# Fitting a minibinder to an arginine-rich face of BGO89_00735

This site posed two chemical problems side by side. A cluster of arginines offered long, positively charged side chains, while an adjoining patch offered mostly nonpolar surface. A binder had to accommodate both with one compact fold. The target was the UPF0102 protein BGO89_00735 from the Bacteroidota/Chlorobiota group, and the starting design was a helical minibinder of 93 residues. All structures were computed, and calculation rather than experiment decided whether a change strengthened, weakened or maintained binding.

Target sequence: MSTDLGQRAEQRACDHLVRNGYEILDRNFRFARVGELDIVARHGDTIVFVEVRYRTYQSYGSPEASITRRKVERLRRTAGMWLSMRNVVDVPCRFDVIAVEMMTGNSGLRHLVDAFT

Starting design: SIAEAAFDAVWEKVDEKLDAQADIRDPEEAAEAAEEVQEEAERDLEAAFRRLRREPLSREEREEARRLYREYRRLMRIFFFTYIRYLRYLRIR

Predicted structure:
Amino acid sequence: MSTDLGQRAEQRACDHLVRNGYEILDRNFRFARVGELDIVARHGDTIVFVEVRYRTYQSYGSPEASITRRKVERLRRTAGMWLSMRNVVDVPCRFDVIAVEMMTGNSGLRHLVDAFT
Amino acid sequence: SIAEAAFDAVWEKVDEKLDAQADIRDPEEAAEAAEEVQEEAERDLEAAFRRLRREPLSREEREEARRLYREYRRLMRIFFFTYIRYLRYLRIR
Repeated sequence: MSTDLGQRAEQRACDHLVRNGYEILDRNFRFARVGELDIVARHGDTIVFVEVRYRTYQSYGSPEASITRRKVERLRRTAGMWLSMRNVVDVPCRFDVIAVEMMTGNSGLRHLVDAFT
Repeated sequence: SIAEAAFDAVWEKVDEKLDAQADIRDPEEAAEAAEEVQEEAERDLEAAFRRLRREPLSREEREEARRLYREYRRLMRIFFFTYIRYLRYLRIR
């Protein structure tokens, strides 16, 4: 998340998560050559790995549906690294996508719970 | 750099092999499969480094190759140790 737009989208995603009862556990976790995790959060008993995307005005619904198998597998491996490094044992996990609309308005965010397994 | 490209190619192969075994659910089977990928990856990384030493490289390029080889080897060992531990002991099936 190295662009100004990307940083603002991530902050909006975090604000959304906190408002909805999530606890933010980590942000911008990276392990070189393996991958990155935008946000790691907890909701109830579940650890939630959140991929943040922002979308253009013309792209209703499209960007979050285009996550490749390759990207999914890299996210899964990077999540495994995070869990291992934090000694998290026997905790349910899921992957969510938050698509942030960077145009205007309060309704410029979609939260796709359990977007892939 | 020529060294970075060579070592990145080894990582790309690691990604492909791990993707190919992603559906293995049994913890011990998954861990053993990843151990095999690690052994091959470490051999490939060393072989790539040996090939670079035979190239007509400048002193600066040789020094960079040595530094990168050590860094990639260190990262690879940390990654596999951590990830195999996850597969064997921590992943919910």

In the starting model, the binder's helix 1 and the loop after it presented carboxylates to the target's Arg33, Arg69, Arg70, Arg74 and Arg77. Helix 3 lay across the target's Phe31, Val34 and the helical stretch from Arg77 to Ser84. Each round made one mutation in the working design, the best so far, and was compared with it.

## The carboxylates facing Arg69 and Arg70

Round 1 made Glu12Asp in helix 1, where the glutamate formed a salt bridge with the target's Arg70. Predicted affinity was essentially unchanged, and Glu12 stayed. The shorter aspartate held no steady target contact, and the bridge from binder Asp23 to target Arg69 also disappeared. Neither bridge seemed essential.

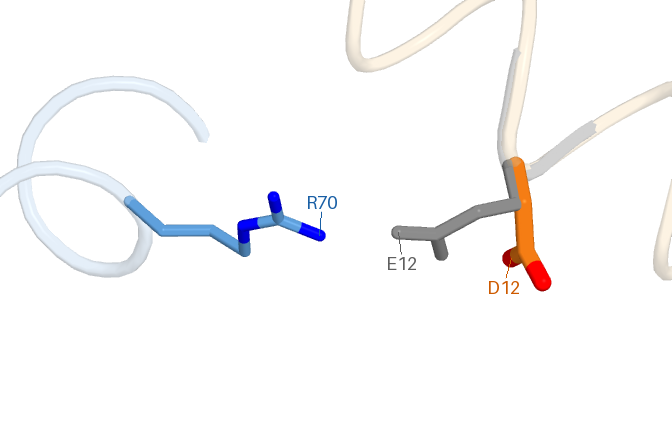
Glu12Asp beside target Arg70, with the old side chain gray, the new one orange and target residues blue, as in all the close-ups. Throughout, dashed lines are the polar contacts of just the one model drawn; the discussion ignores those that don't recur across predictions.

Round 2 turned to that loop aspartate, the partner of Arg69, with Asp23Leu. The calculation disfavored it. Leucine found no lasting partner, and far away the binder's Ile92 traded target Asp90 for Cys93. Since the bridge had already proved dispensable, the cost may have come from leaving a greasy side chain exposed in polar surroundings.

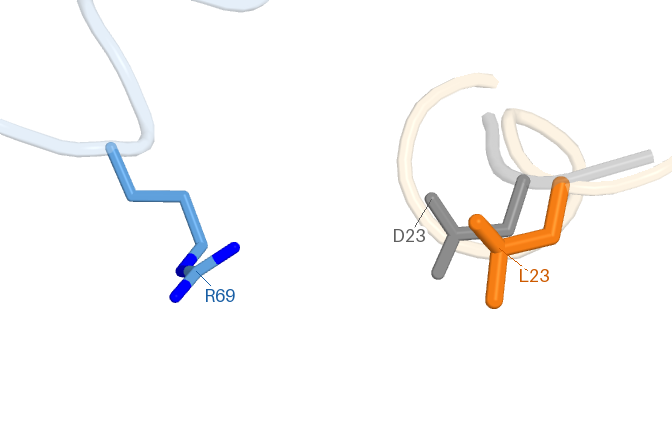
Asp23Leu near the target's Arg69.

## The nonpolar face of helix 3

Phe79 of the binder rested against the target's Phe31, Val34 and Met81, and round 3 made Phe79Trp. This was expected to reduce affinity sharply. The variant could not be placed on the target with confidence, so its contacts were unknown. The larger indole plausibly overfilled a space suited to a phenyl ring.

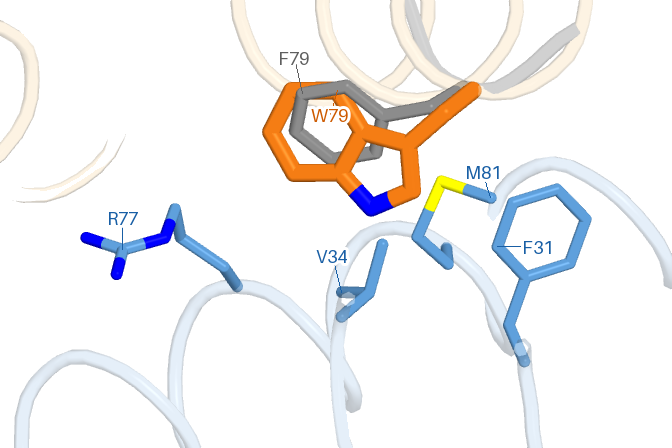
Phe79Trp laid onto the earlier pose, with target Phe31, Val34, Arg77 and Met81.

In round 4, Leu90Gly altered the far end of helix 3, where the leucine lay against target Ser84 and Val89. The calculation strongly disfavored the mutation, and no reliable binding arrangement emerged. Glycine removes the side chain and also destabilizes helices, so lost packing, a frayed helix or both could have been responsible.

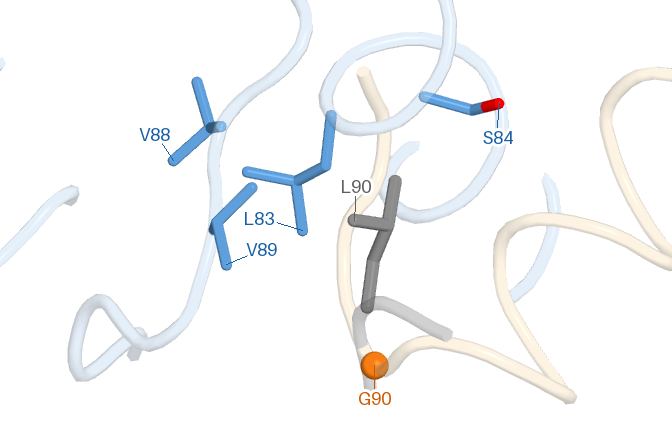
Leu90Gly superimposed on the earlier pose, near target Leu83, Ser84, Val88 and Val89.

Round 5 made Leu75Gly, at a helix 3 residue that only grazed the target's Phe31 and Ala32. A large loss of affinity was predicted, again with no trustworthy model of the complex. Such light contact hardly explained the result. The leucine may have supported the binder's own fold, or glycine may have loosened the helix one turn from Phe79.

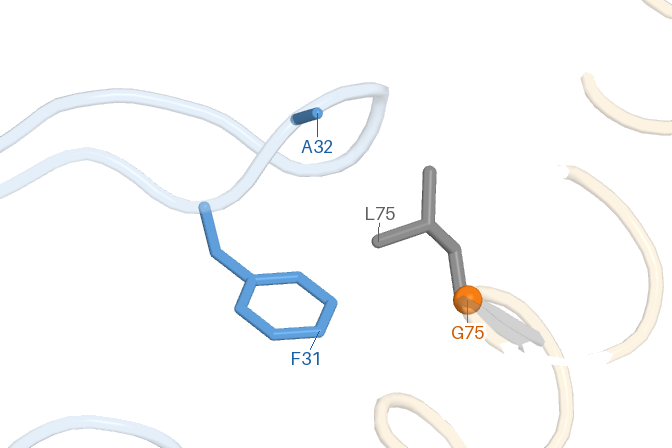
Leu75Gly laid onto the earlier pose, beside target Phe31 and Ala32.

Round 6 returned to the ring that met target Phe31, Val34 and Met81, this time with Phe79Gln. It was heavily disfavored by the calculation, and the binder's placement was uncertain. A flexible amide is a poor substitute for a phenyl ring among nonpolar groups. Together with the tryptophan result, this suggested that both size and hydrophobicity mattered here.

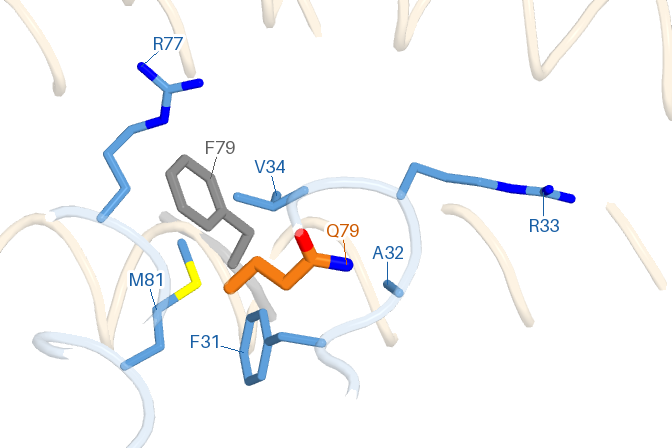
Phe79Gln with target Phe31, Ala32, Arg33, Val34, Arg77 and Met81.

## Among the target's arginines

The starting design was still the working design when round 7 made Glu12Lys, reversing the charge of the residue paired with target Arg70. The mutation was expected to reduce affinity. Lysine made no stable contact with the target, but neither had aspartate, which was tolerated. The likelier cause was therefore the positive charge brought near the arginines.

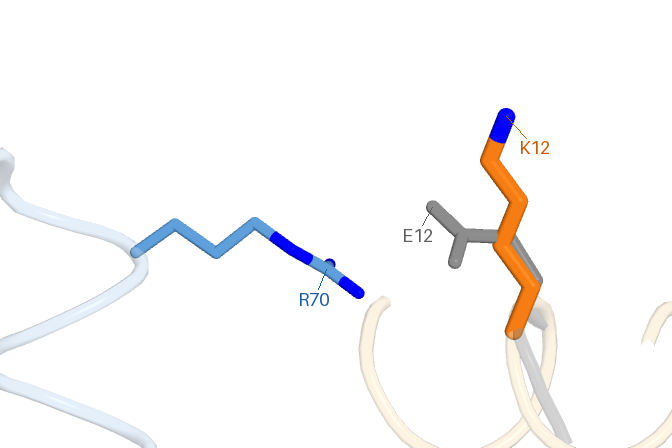
Glu12Lys opposite the target's Arg70.

In helix 3, Tyr72 lay against the target's Arg33 and hydrogen-bonded to it. Round 8 made Tyr72Arg, which the calculation disfavored by a wide margin. The new arginine sat close to Arg33, and binder Asp19 lost its packing against target Glu73. An aromatic ring and hydroxyl complement an arginine well, and replacing them with a like charge probably turned attraction into repulsion.

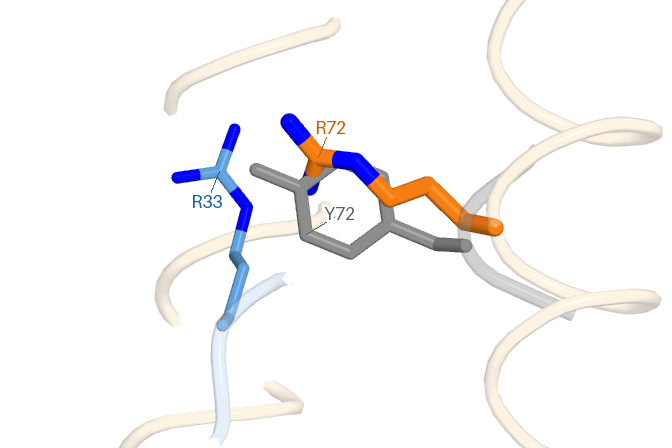
Tyr72Arg next to the target's Arg33.

Round 9 made Ala22His in the loop after helix 1, where the alanine just brushed target Arg69 and Glu73. Expected affinity fell. Histidine reached the target's Arg76, while the bridge between Asp23 and Arg69 was lost. That loss had been tolerated before, so the contacts gave no clear explanation, although the bulkier ring may have disturbed the loop.

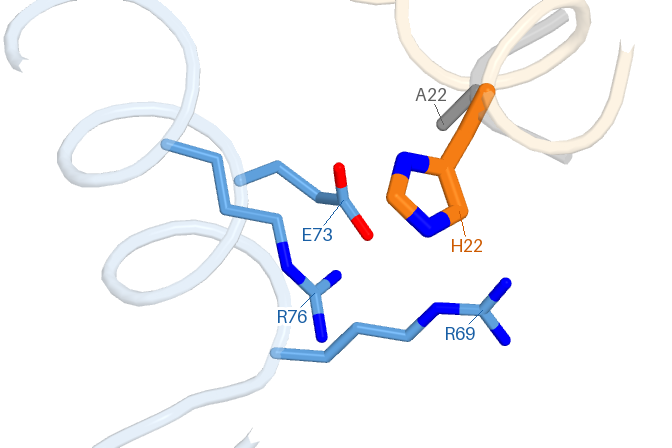
Ala22His with target Arg69, Glu73 and Arg76.

Round 10 made Asp19Thr near the end of helix 1. The aspartate had formed a salt bridge with target Arg77 while pressing against Glu73. The calculation favored the mutation, and it entered the working design. Thr19 hydrogen-bonded to Arg77, packed against Arg69 and Glu73, and made a backbone hydrogen bond to Arg69. Nearby, binder Asp15 gained packing with Arg74, and Ala22 with Glu73. A neutral hydroxyl probably kept Arg77 engaged while relieving repulsion from Glu73, letting the helix settle closer.

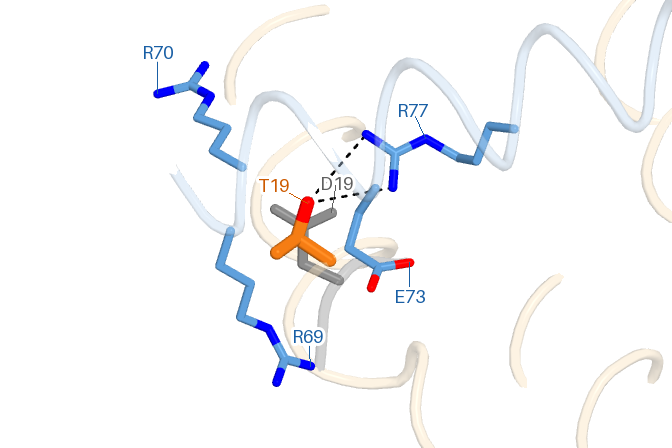
Asp19Thr among target Arg69, Arg70, Glu73 and Arg77.

## Along the target helix and its adjoining loop

With Thr19 in place, round 11 made Tyr83Gln in helix 3, where the tyrosine leaned on the target's Arg77. This was disfavored by the calculation. Glutamine still touched Arg77, and binder Leu75 even gained packing against Phe31. The kind of contact seemed to matter, since an amide cannot offer arginine the broad face and cation–π attraction of an aromatic ring.

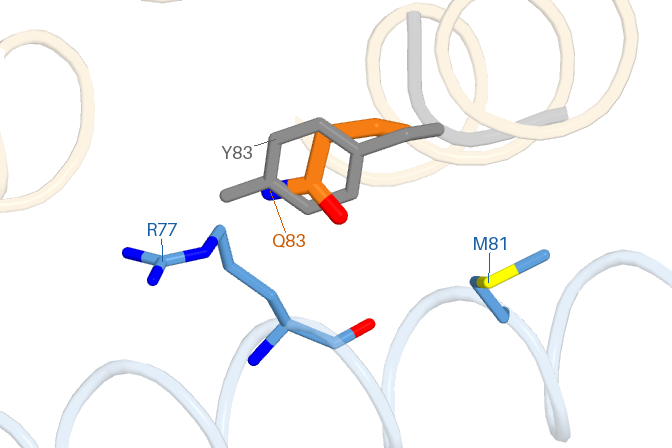
Tyr83Gln beside target Arg77 and Met81.

Round 12 revisited the loop residue bridged to target Arg69, with Asp23Gln. The calculation was indifferent, and the aspartate was retained. Glutamine made only glancing contact with Arg69. Set beside the earlier leucine, this suggested that the position needed polarity more than charge.

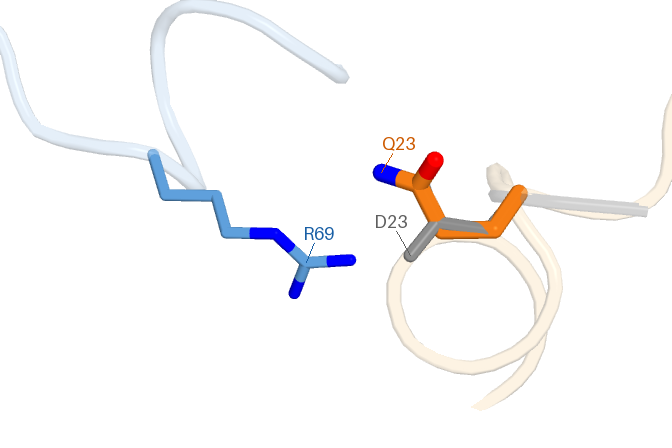
Asp23Gln near the target's Arg69.

Near the binder's C terminus, Ile92 now only skimmed the target's Val91 and Pro92. Round 13 made Ile92Glu, which left expected affinity about the same and was not carried forward. Glutamate skimmed the same two residues, and binder Leu75 again gained contact with Phe31. The tail was probably too loosely engaged for its chemistry to count.

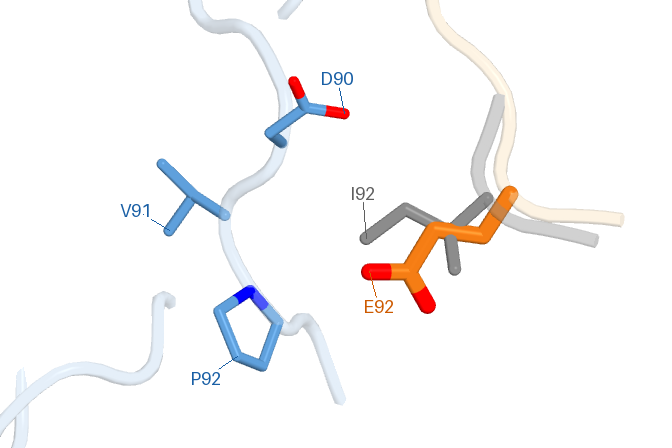
Ile92Glu with target Asp90, Val91 and Pro92.

Round 14 made Tyr83Trp, exchanging the ring on target Arg77 for a larger one. The mutation was neither favored nor disfavored, so tyrosine remained. Tryptophan kept the Arg77 contact and extended to Gly80. This fitted a preference for an aromatic face, at a position apparently roomier than that of Phe79.

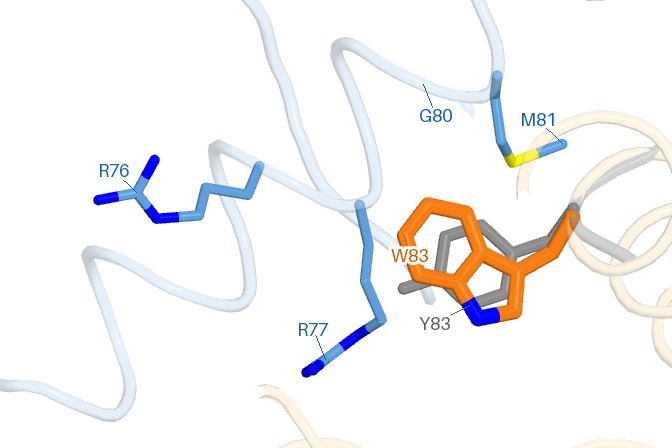
Tyr83Trp with target Arg76, Arg77, Gly80 and Met81.

Leu18 in helix 1 also lay against the target's Arg77, and round 15 made Leu18Arg. A steep drop in affinity was expected, and no dependable complex was obtained. Leucine can cover the aliphatic part of an arginine. The mutation likely sacrificed that fit while placing two positive charges together, though it could also have upset the binder's fold.

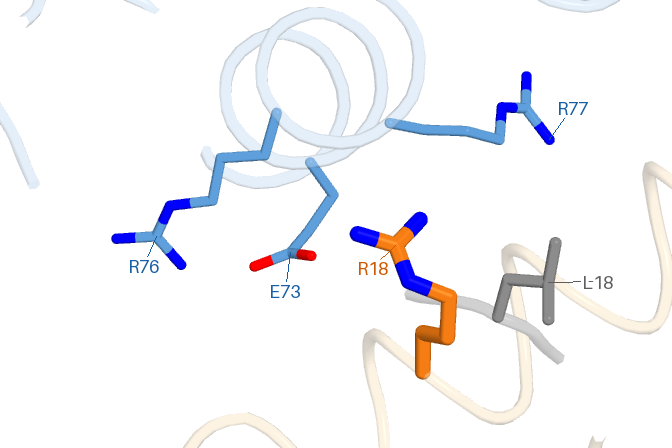
Leu18Arg near target Glu73, Arg76 and Arg77.

Round 16 made Thr82His in helix 3, where threonine touched target Met81 and made a backbone hydrogen bond to Ser84. The mutation was expected to enhance affinity and joined the working design. His82 kept both interactions, added packing against Ser84 and Met85, and formed a further hydrogen bond to Ser84. Binder Leu75 gained contact with Phe31, and Phe79 with Arg77. The imidazole seemed to suit this mixed surface, offering a flat face to the methionines and a polar edge to the serine.

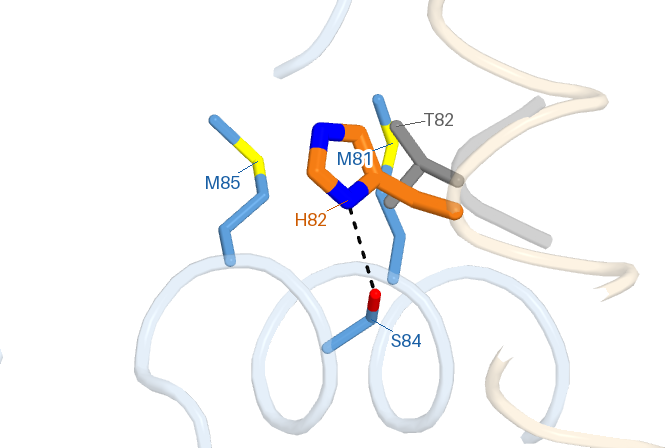
Thr82His with target Met81, Ser84 and Met85.

## The assembled interface

The best design carried Asp19Thr and Thr82His. The calculation strongly favored it over the start, and its interface was modelled with confidence.

Final design: SIAEAAFDAVWEKVDEKLTAQADIRDPEEAAEAAEEVQEEAERDLEAAFRRLRREPLSREEREEARRLYREYRRLMRIFFFHYIRYLRYLRIR

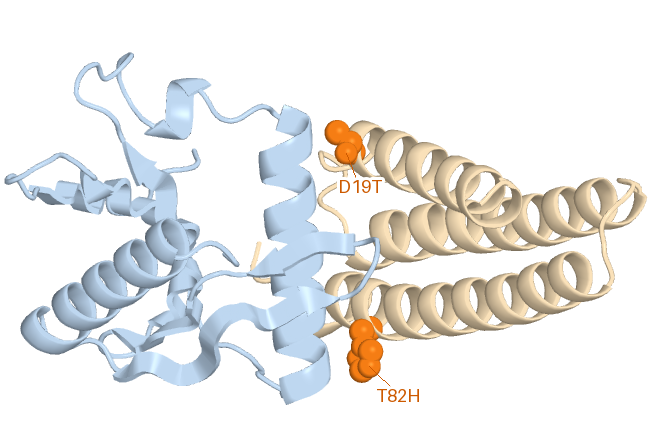
The whole final complex, with the target pale blue, the binder pale orange and the side chains that differ from the start as orange spheres.

## What this target wants from a binder

The predictions favored a closely fitted nonpolar center on helix 3. Binder position 79 preferred phenylalanine against target Phe31, Val34 and Met81, tolerating neither a larger ring nor a polar amide. Leucines at 75 and 90 were best kept rather than cut back to glycine. At 82, histidine served both the target's methionines and Ser84.

Around the arginines, the predictions favored more than opposite charge. Target Arg33 was well matched by tyrosine at binder position 72. Target Arg77 was suited by leucine at 18, an aromatic ring at 83 and neutral threonine at 19, where target Glu73 also lay close. Binder Asp8, Trp11, Asp15, Arg85 and Tyr86 made contacts in both the starting and final models, but their importance went untested.

The edges were more forgiving in the calculations: position 12 accepted either acid, 23 accepted aspartate or glutamine, and 92 accepted isoleucine or glutamate. The predictions argued against extra bulk at 22, an exposed hydrophobic residue at 23 and, most consistently, positive charge facing the target's arginines at 12, 18 or 72.